Interviewer: Our antibody Fv covers a largely helical surface, edged by strands and loops, on a Fido domain-containing protein from Sporosarcina.

The target reads: MDGNKRLAVELAKALIQNNHVKPVFNKRYDSDANIIVYTIEDNEFSFNDIVYHFVECLKKSKEDH

The starting antibody reads: VH: QVQLQQSGAELSKPGASVKMSCKASGYTITDYFMHWIKQRPGQGLEWIGYIDPEDGFTEYNQNFKDKATLTADKSSSTAYMELSSLTSEDSAVYYCARLDFDDRYWGQGTTLTVSS VL: DIQLTQSPSSLAVSAGDNVTMSCKSSQSLYHFLYGKDYLAWYQQKPGQSPKLLIYWASNRHSGVPDRFTGSGSGTDFTLTISRVQVEDLAIYYCHQLLRRGTFGGGTKLEIK

Backbone model:
């Protein structure tokens, strides 16, 4: 988990630097005031949402090895 | 075989707090997120939040931020949910669940009754 | 938040009938990493925990009879049950886990 989460954070950092990922200031996203969200495929994600999905993906990838 | 075993039924009074448990077996609890879901009698399913048992990180549904507290004890492979300031609206079945993309594992539910 | 709207809220049919129920999402459920729609269908019988029927919109979970079929993509999803059995009496929920998880309101299936 610890290593997977560290890698997931690095992947999330790389993803949000992509030209097709658009940061948006969102004052009321999920009751968290003044957070930045990222638009990916017409959906808004917080950074932690992106990390969640990378952790999930990495865990399943290792199970299949 | 993955199993989530929840603690037994609770009868509580308004204004009290209750802490219920979810013991995981058949896998390493720190490898997956644990979700909690509420279902009032005759009503649908409502997502409460999740915890990462590895580091204690939590995310909550806005409606539950002042109601629920999620914790986990890695050494006992157990996740916990505490509900505070109980009202009759908190009477429900509460589930813990591991929600993978290709599999879902649900506990049997803990019934909470808050009587006035 | 992503809202899931199920219809109808309830229906009653005879054993052997075919039924179709709908789940509509306020936003696309397409998952950017997996390239699939993050939509599941659950069956919940009285007094039981929800049971997974369908994941990734159309994949039957292990042990689920092939008379249960999930279809749709993006925002519009359908669960079809062919040759309904008496044991199919349940409430059916759709569920998305793309962002913070939400459930549809359910479709109650009764066998008359």
């Amino acid at each position: 988990m610890d290593g997977n989460k560290r890698l997931a954070v690095e992947l999330a950092k790389a993803l949000i630097q992509n030209n097709h990922v658009k940061p948006v200031f969102n004052k009321r996203y999920d009751s968290d005031a003044n957070i930045i969200v990222y638009t990916i495929e017409d959906n808004e994600f917080s950074f932690n949402d992106i990390v969640y999905h990378f952790v999930e993906c990495l865990k399943k990838s290792k199970e299949d090895h | 075989q993955v199993q989530l075993q929840q603690s037994g039924a609770e009868l509580s009074k308004p204004g009290a707090s209750v802490k219920m448990s979810c013991k995981a077996s058949g896998y390493t609890i720190t490898d997956y997120f644990m979700h909690w879901i509420k279902q009032r009698p005759g009503q649908g399913l409502e997502w409460i939040g999740y915890i990462d048992p590895e580091d204690g990180f939590t995310e909550y549904n806005q409606n539950f931020k002042d109601k629920a507290t999620l914790t986990a004890d890695k050494s006992s492979s157990t996740a916990y949910m505490e509900l505070s300031s109980l009202t009759s609206e908190d009477s429900a079945v509460y589930y813990c669940a591991r929600l993978d993309f290709d599999d879902r594992y649900w506990g049997q539910g803990t019934t909470l009754t808050v009587s006035s | 938040d992503i809202q899931l709207t199920q219809s109808p809220s309830s229906l009653a049919v005879s054993a052997g009938d075919n039924v179709t129920m709908s789940c509509k999402s306020s936003q696309s459920l397409y998952h950017f990493l997996y390239g699939k729609d993050y939509l599941a269908w659950y069956q919940q019988k009285p007094g039981q925990s929800p049971k997974l029927l369908i994941y990734w919109a159309s994949n039957r979970h292990s042990g689920v009879p092939d008379r249960f079929t999930g279809s749709g993509s993006g925002t519009d999803f359908t669960l079809t049950i062919s040759r309904v059995q008496v044991e199919d009496l349940a409430i059916y929920y759709c569920h998305q886990l793309l962002r913070r998880g939400t459930f549809g309101g359910g479709t109650k299936l009764e066998i008359k």

What does that surface offer?

Designer: Y52 and H53 lie on a helix, with charged E56, K59 and K60 further along. Numbering is sequential along each chain; H: and L: mark the antibody's heavy and light chains, and target residues have no prefix. All structures and binding outcomes here are computed, not measured.

Interviewer: Take S to K at position L:28, Y to I at L:38 and L to R at L:97. Where does this candidate land relative to the parent sequence?

Designer: Below it, by prediction. In CDR-L1, L:K28 loses a backbone hydrogen bond to N43, and L:I38 gives up the tyrosine's contacts with H53 and E56. A new salt bridge from L:R97 to E56 apparently cannot compensate.

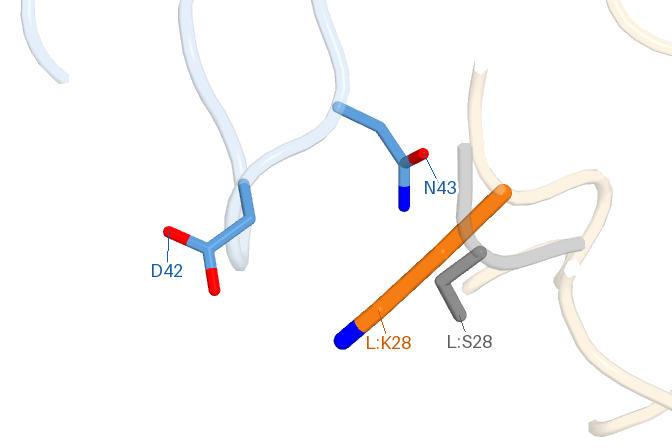
S to K at L:28 beside D42 and N43, with old side chain gray, new orange and target blue. Each close-up shows one of several predicted models, with close polar atoms joined by dashes; the text goes by what most predictions agree on, which may be fewer bonds.

Interviewer: Is a candidate with D to E at H:52, Y to T at L:38 and L to I at L:97 a stronger binder?

Designer: No, it is predicted to be far weaker, with no reliable binding arrangement. The parent's H:D52, in CDR-H2, pairs with K5, and L:Y38 hydrogen-bonds to E56. Disturbing either might be responsible.

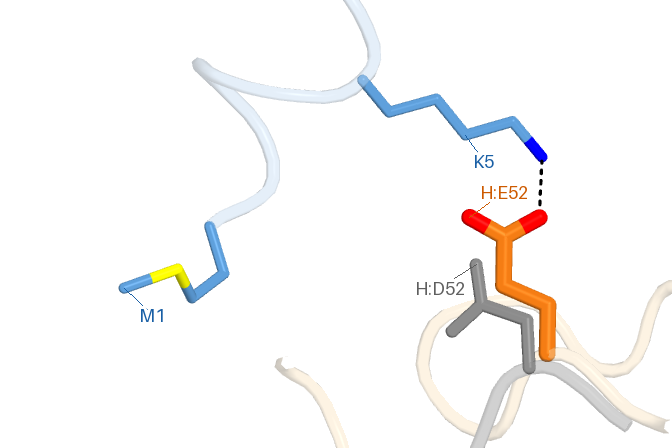
D to E at H:52, with M1 and K5.

Interviewer: What are Y to D at H:32 and F to Y at H:33 likely to do to binding?

Designer: Likely enhance it, and this becomes the parent sequence. In CDR-H1, position H:32 trades a hydrogen bond to E63 for a salt bridge with K59, while H:Y33 keeps a ring against Y52 and V55. Charge pairing plausibly helps, though the changes arrive together.

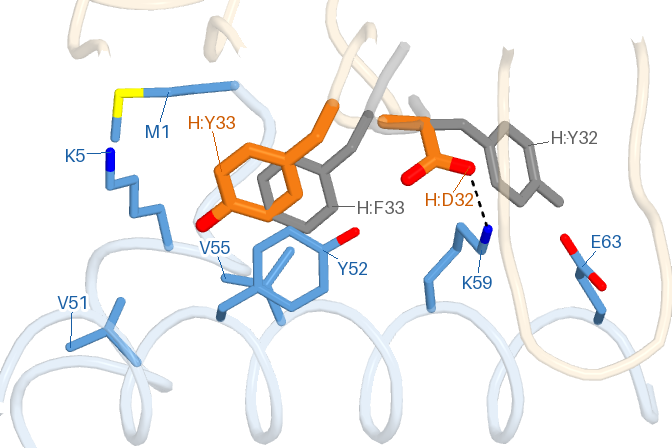
The changes at H:32 and H:33, with Y52, V55, K59 and E63.

Interviewer: Is binding enhanced by F to H at H:57, F to Y at L:32 and L to I at L:33?

Designer: No, it is essentially unaltered in the prediction, so the parent stays. H:H57 still meets N48, and the CDR-L1 pair still covers L15, I40, F45, H53 and F54. L:Y32 gains a hydrogen bond to H53 while L:H31 loses one.

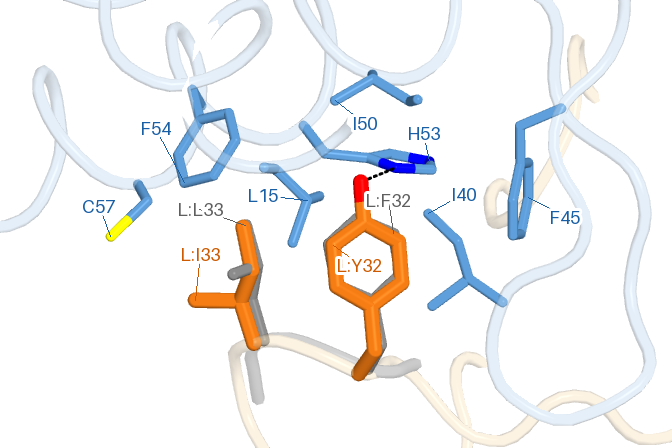
The changes at L:32 and L:33, with L15, I40, F45, H53 and F54.

Interviewer: Where do D to K at H:52, Y to F at L:34 and Y to S at L:38 land?

Designer: Far below the parent, with no convincing complex predicted. Lysine would face the positive K5, and serine lacks the ring that rests on H53 and E56. The parent's L:Y34 hydrogen-bonds to the C57 backbone, which phenylalanine's side chain cannot do.

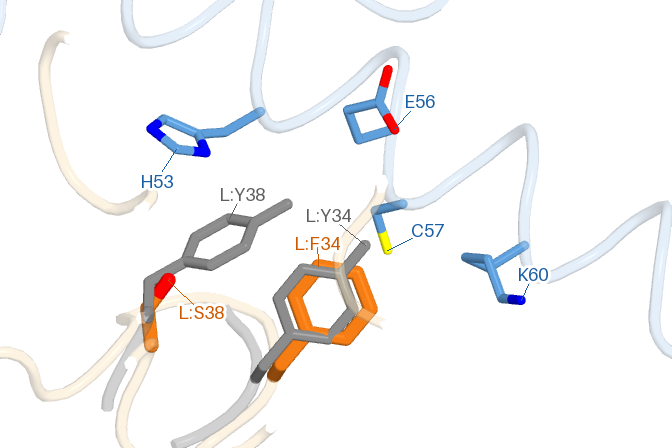
The changes at L:34 and L:38, with H53, E56, C57 and K60.

Interviewer: Do F to Y at H:57, E to L at H:59 and Y to H at L:30 make a stronger binder?

Designer: Yes, stronger as modelled, giving a new parent sequence. H:Y57 stays against N48, and L:H30 turns a packing contact with E41 into a hydrogen bond. H:L59 makes little contact, but removing an acid near D30 and D49 may ease repulsion; L:R100 now pairs with D49.

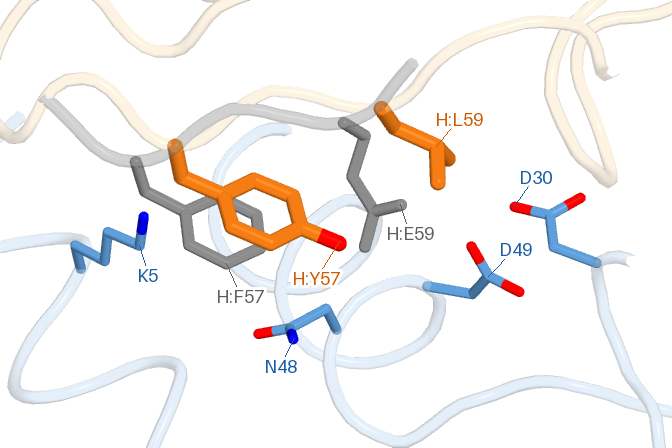
The changes at H:57 and H:59, with K5, D30, N48 and D49.

Interviewer: What should D to K at H:52, Y to F at H:57 and F to Y at H:101 do?

Designer: Likely diminish binding greatly; no dependable complex emerges. Phenylalanine at H:57 was tolerated earlier, so suspicion falls on the charge reversal facing K5, or the added hydroxyl where H:F101, in CDR-H3, lies against E56 and K60.

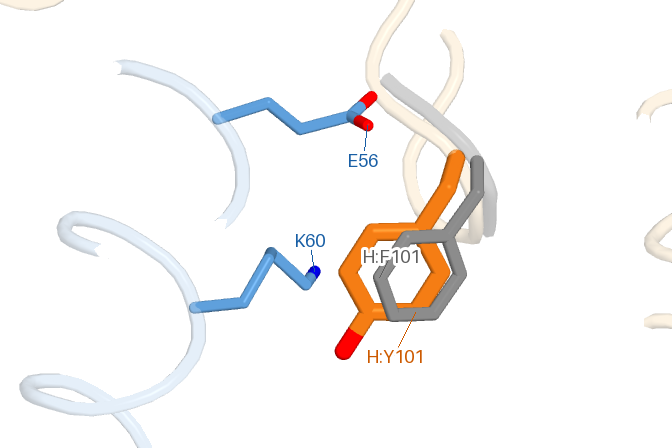
F to Y at H:101, overlaid on the parent's pose, with E56 and K60.

Interviewer: Is binding enhanced by R to S at H:98 and S to I at L:28?

Designer: No, predicted binding is about the same, and neither is kept. H:S98 removes a positive charge near K59 without evident benefit. L:I28 retains the hydrogen bond to N43, which uses the binder's backbone.

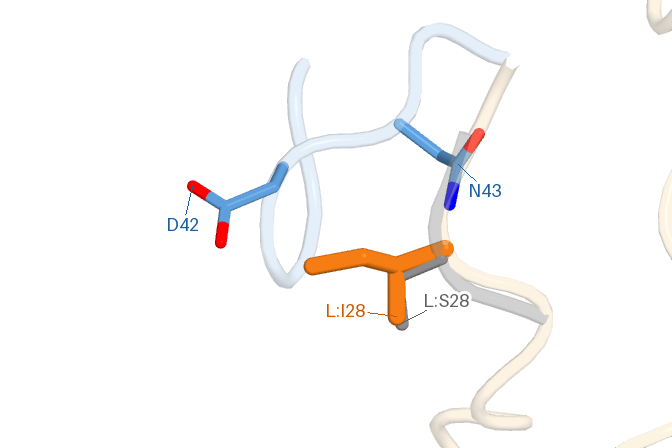
S to I at L:28, with D42 and N43.

Interviewer: Where do T to L at H:30 and L to K at H:59 land?

Designer: Below the parent, computationally. The old residues only graze M1 and D49, and the new ones make no lasting contact, despite lysine's complementary charge. L:Y34 also loses its hydrogen bond to E56, so the cost may be indirect.

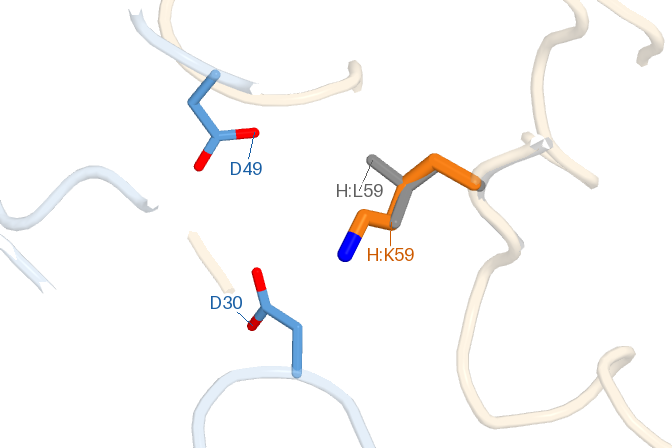
L to K at H:59, with D30 and D49.

Interviewer: Do D to W at H:31, Y to L at H:50 and Y to Q at H:57 give a stronger binder?

Designer: No, much weaker in the model. H:W31 adds bulk but little contact, and H:Q57 lets go of N48. H:L50 still touches Y52, yet the hydrogen bond from H:H35 to Y52 disappears, as does the H:D32 bridge to K59.

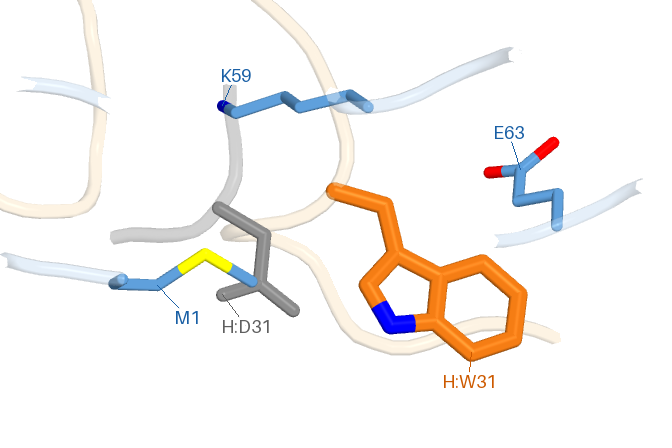
D to W at H:31, with M1, K59 and E63.

Interviewer: What are Y to F at H:33 and D to S at H:100 likely to do?

Designer: Likely diminish binding. H:F33 still covers Y52 and V55, but serine forfeits the salt bridges from H:D100 to K59 and K60. That seems the likelier cost, even though the acid sits near E56 and E63.

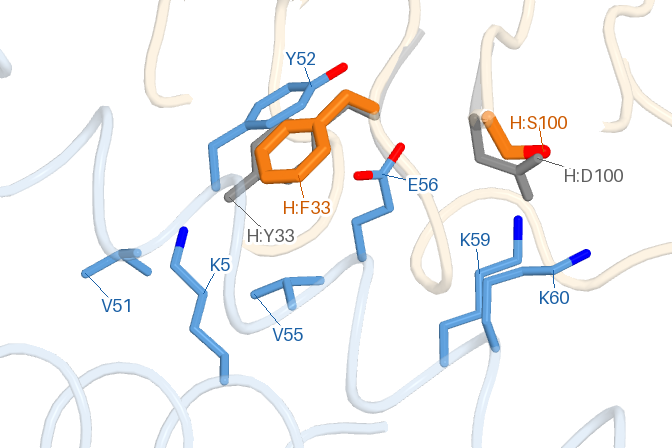
The changes at H:33 and H:100, with Y52, V55, E56, K59 and K60.

Interviewer: Is binding enhanced by T to S at H:30 and Y to D at H:33?

Designer: No, it is predicted to fall sharply, leaving no credible placement. H:T30 only brushes M1, so I suspect the small, charged aspartate replacing a ring against Y52 and V55.

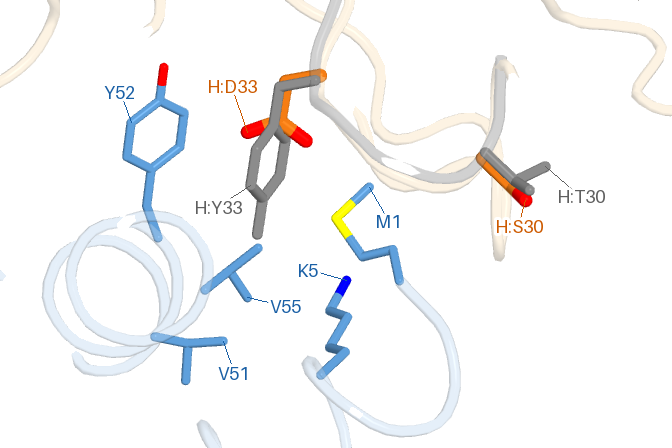
The changes at H:30 and H:33, overlaid on the parent's pose, with M1, Y52 and V55.

Interviewer: Where does T to S at H:30 land with Y to E at H:50 and F to N at H:101?

Designer: Far below the parent in the prediction. H:N101 keeps K60 but loses E56. H:E50 sets a charge against Y52, and the H:H35 hydrogen bond and H:D32 salt bridge vanish again. Losing the two rings probably outweighs new contacts with K59 from H:S30 and H:D52.

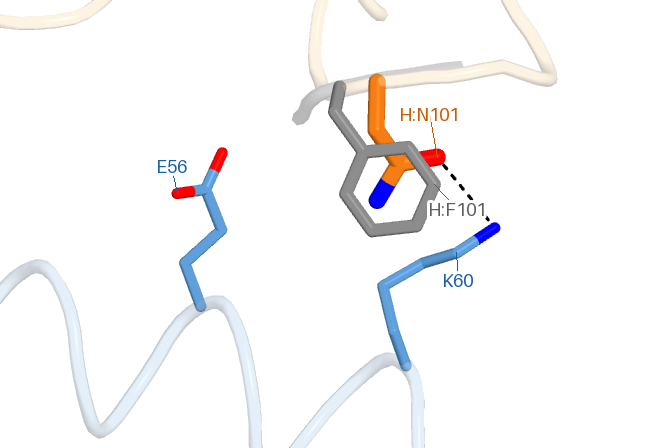
F to N at H:101, with E56 and K60.

Interviewer: Do D to Y at H:32 and F to L at H:101 make a stronger binder?

Designer: No, a weaker one is expected. H:Y32 returns to E63, abandoning the K59 salt bridge, and H:D100 loses its own bridge to K59. H:L101 still touches E56 and K60, but without the backbone hydrogen bond to E56.

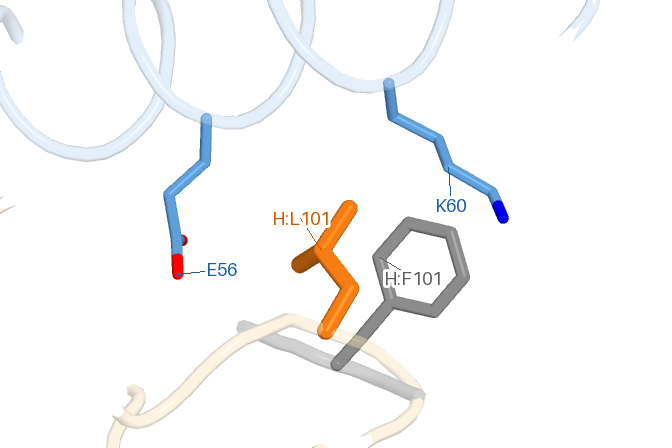
F to L at H:101, with E56 and K60.

Interviewer: What are D to E at H:55 and D to Y at H:102 likely to do?

Designer: Likely nothing, so the parent stands. H:E55 preserves the salt bridge with K5. H:Y102 drops one with K60, perhaps affordable because the parent also pairs that lysine with H:D100 and H:D103.

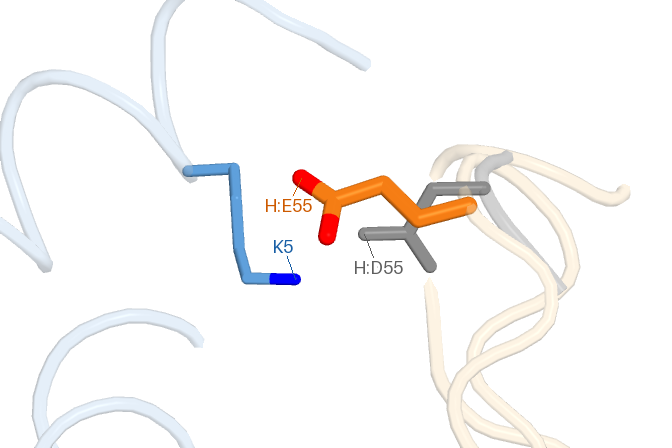
D to E at H:55, with K5.

Interviewer: Which design comes out best overall?

Designer: The one carrying H:D32, H:Y33, H:Y57, H:L59 and L:H30. It is predicted to bind far better than the start, with moderate confidence in its interface.

Its sequence is: VH: QVQLQQSGAELSKPGASVKMSCKASGYTITDDYMHWIKQRPGQGLEWIGYIDPEDGYTLYNQNFKDKATLTADKSSSTAYMELSSLTSEDSAVYYCARLDFDDRYWGQGTTLTVSS VL: DIQLTQSPSSLAVSAGDNVTMSCKSSQSLHHFLYGKDYLAWYQQKPGQSPKLLIYWASNRHSGVPDRFTGSGSGTDFTLTISRVQVEDLAIYYCHQLLRRGTFGGGTKLEIK

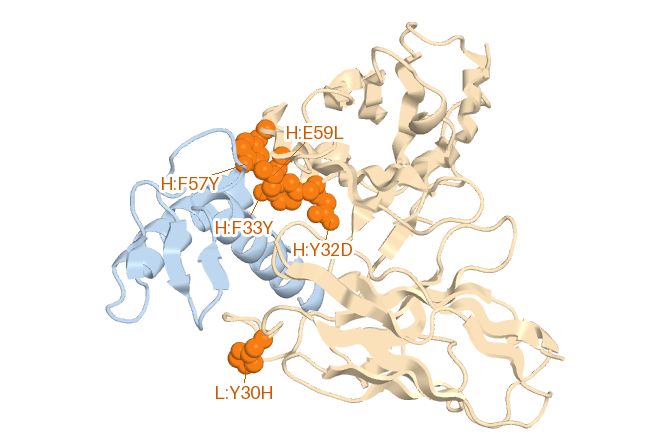
The final complex, with target pale blue, binder pale orange and changed side chains as orange spheres.

Interviewer: What does this target want from a binder?

Designer: The predictions favor acids facing its lysines: H:D52 and either acid at H:55 for K5, and H:D32 and H:D100 for K59 and K60. They favor rings at H:33 and H:50 around Y52, at L:34, L:38 and H:101 around E56, and at L:32 over the hydrophobic patch by F45. L:H30 suits E41, and L:R99 and L:R100 complement the acidic D30 and D49 region.

Most changes came in groups, so individual effects remain inferences. Still, the predictions argue against a positive charge facing K5, a charged residue at H:59, and trading the rings at H:33, H:50 or L:38 for smaller or charged side chains.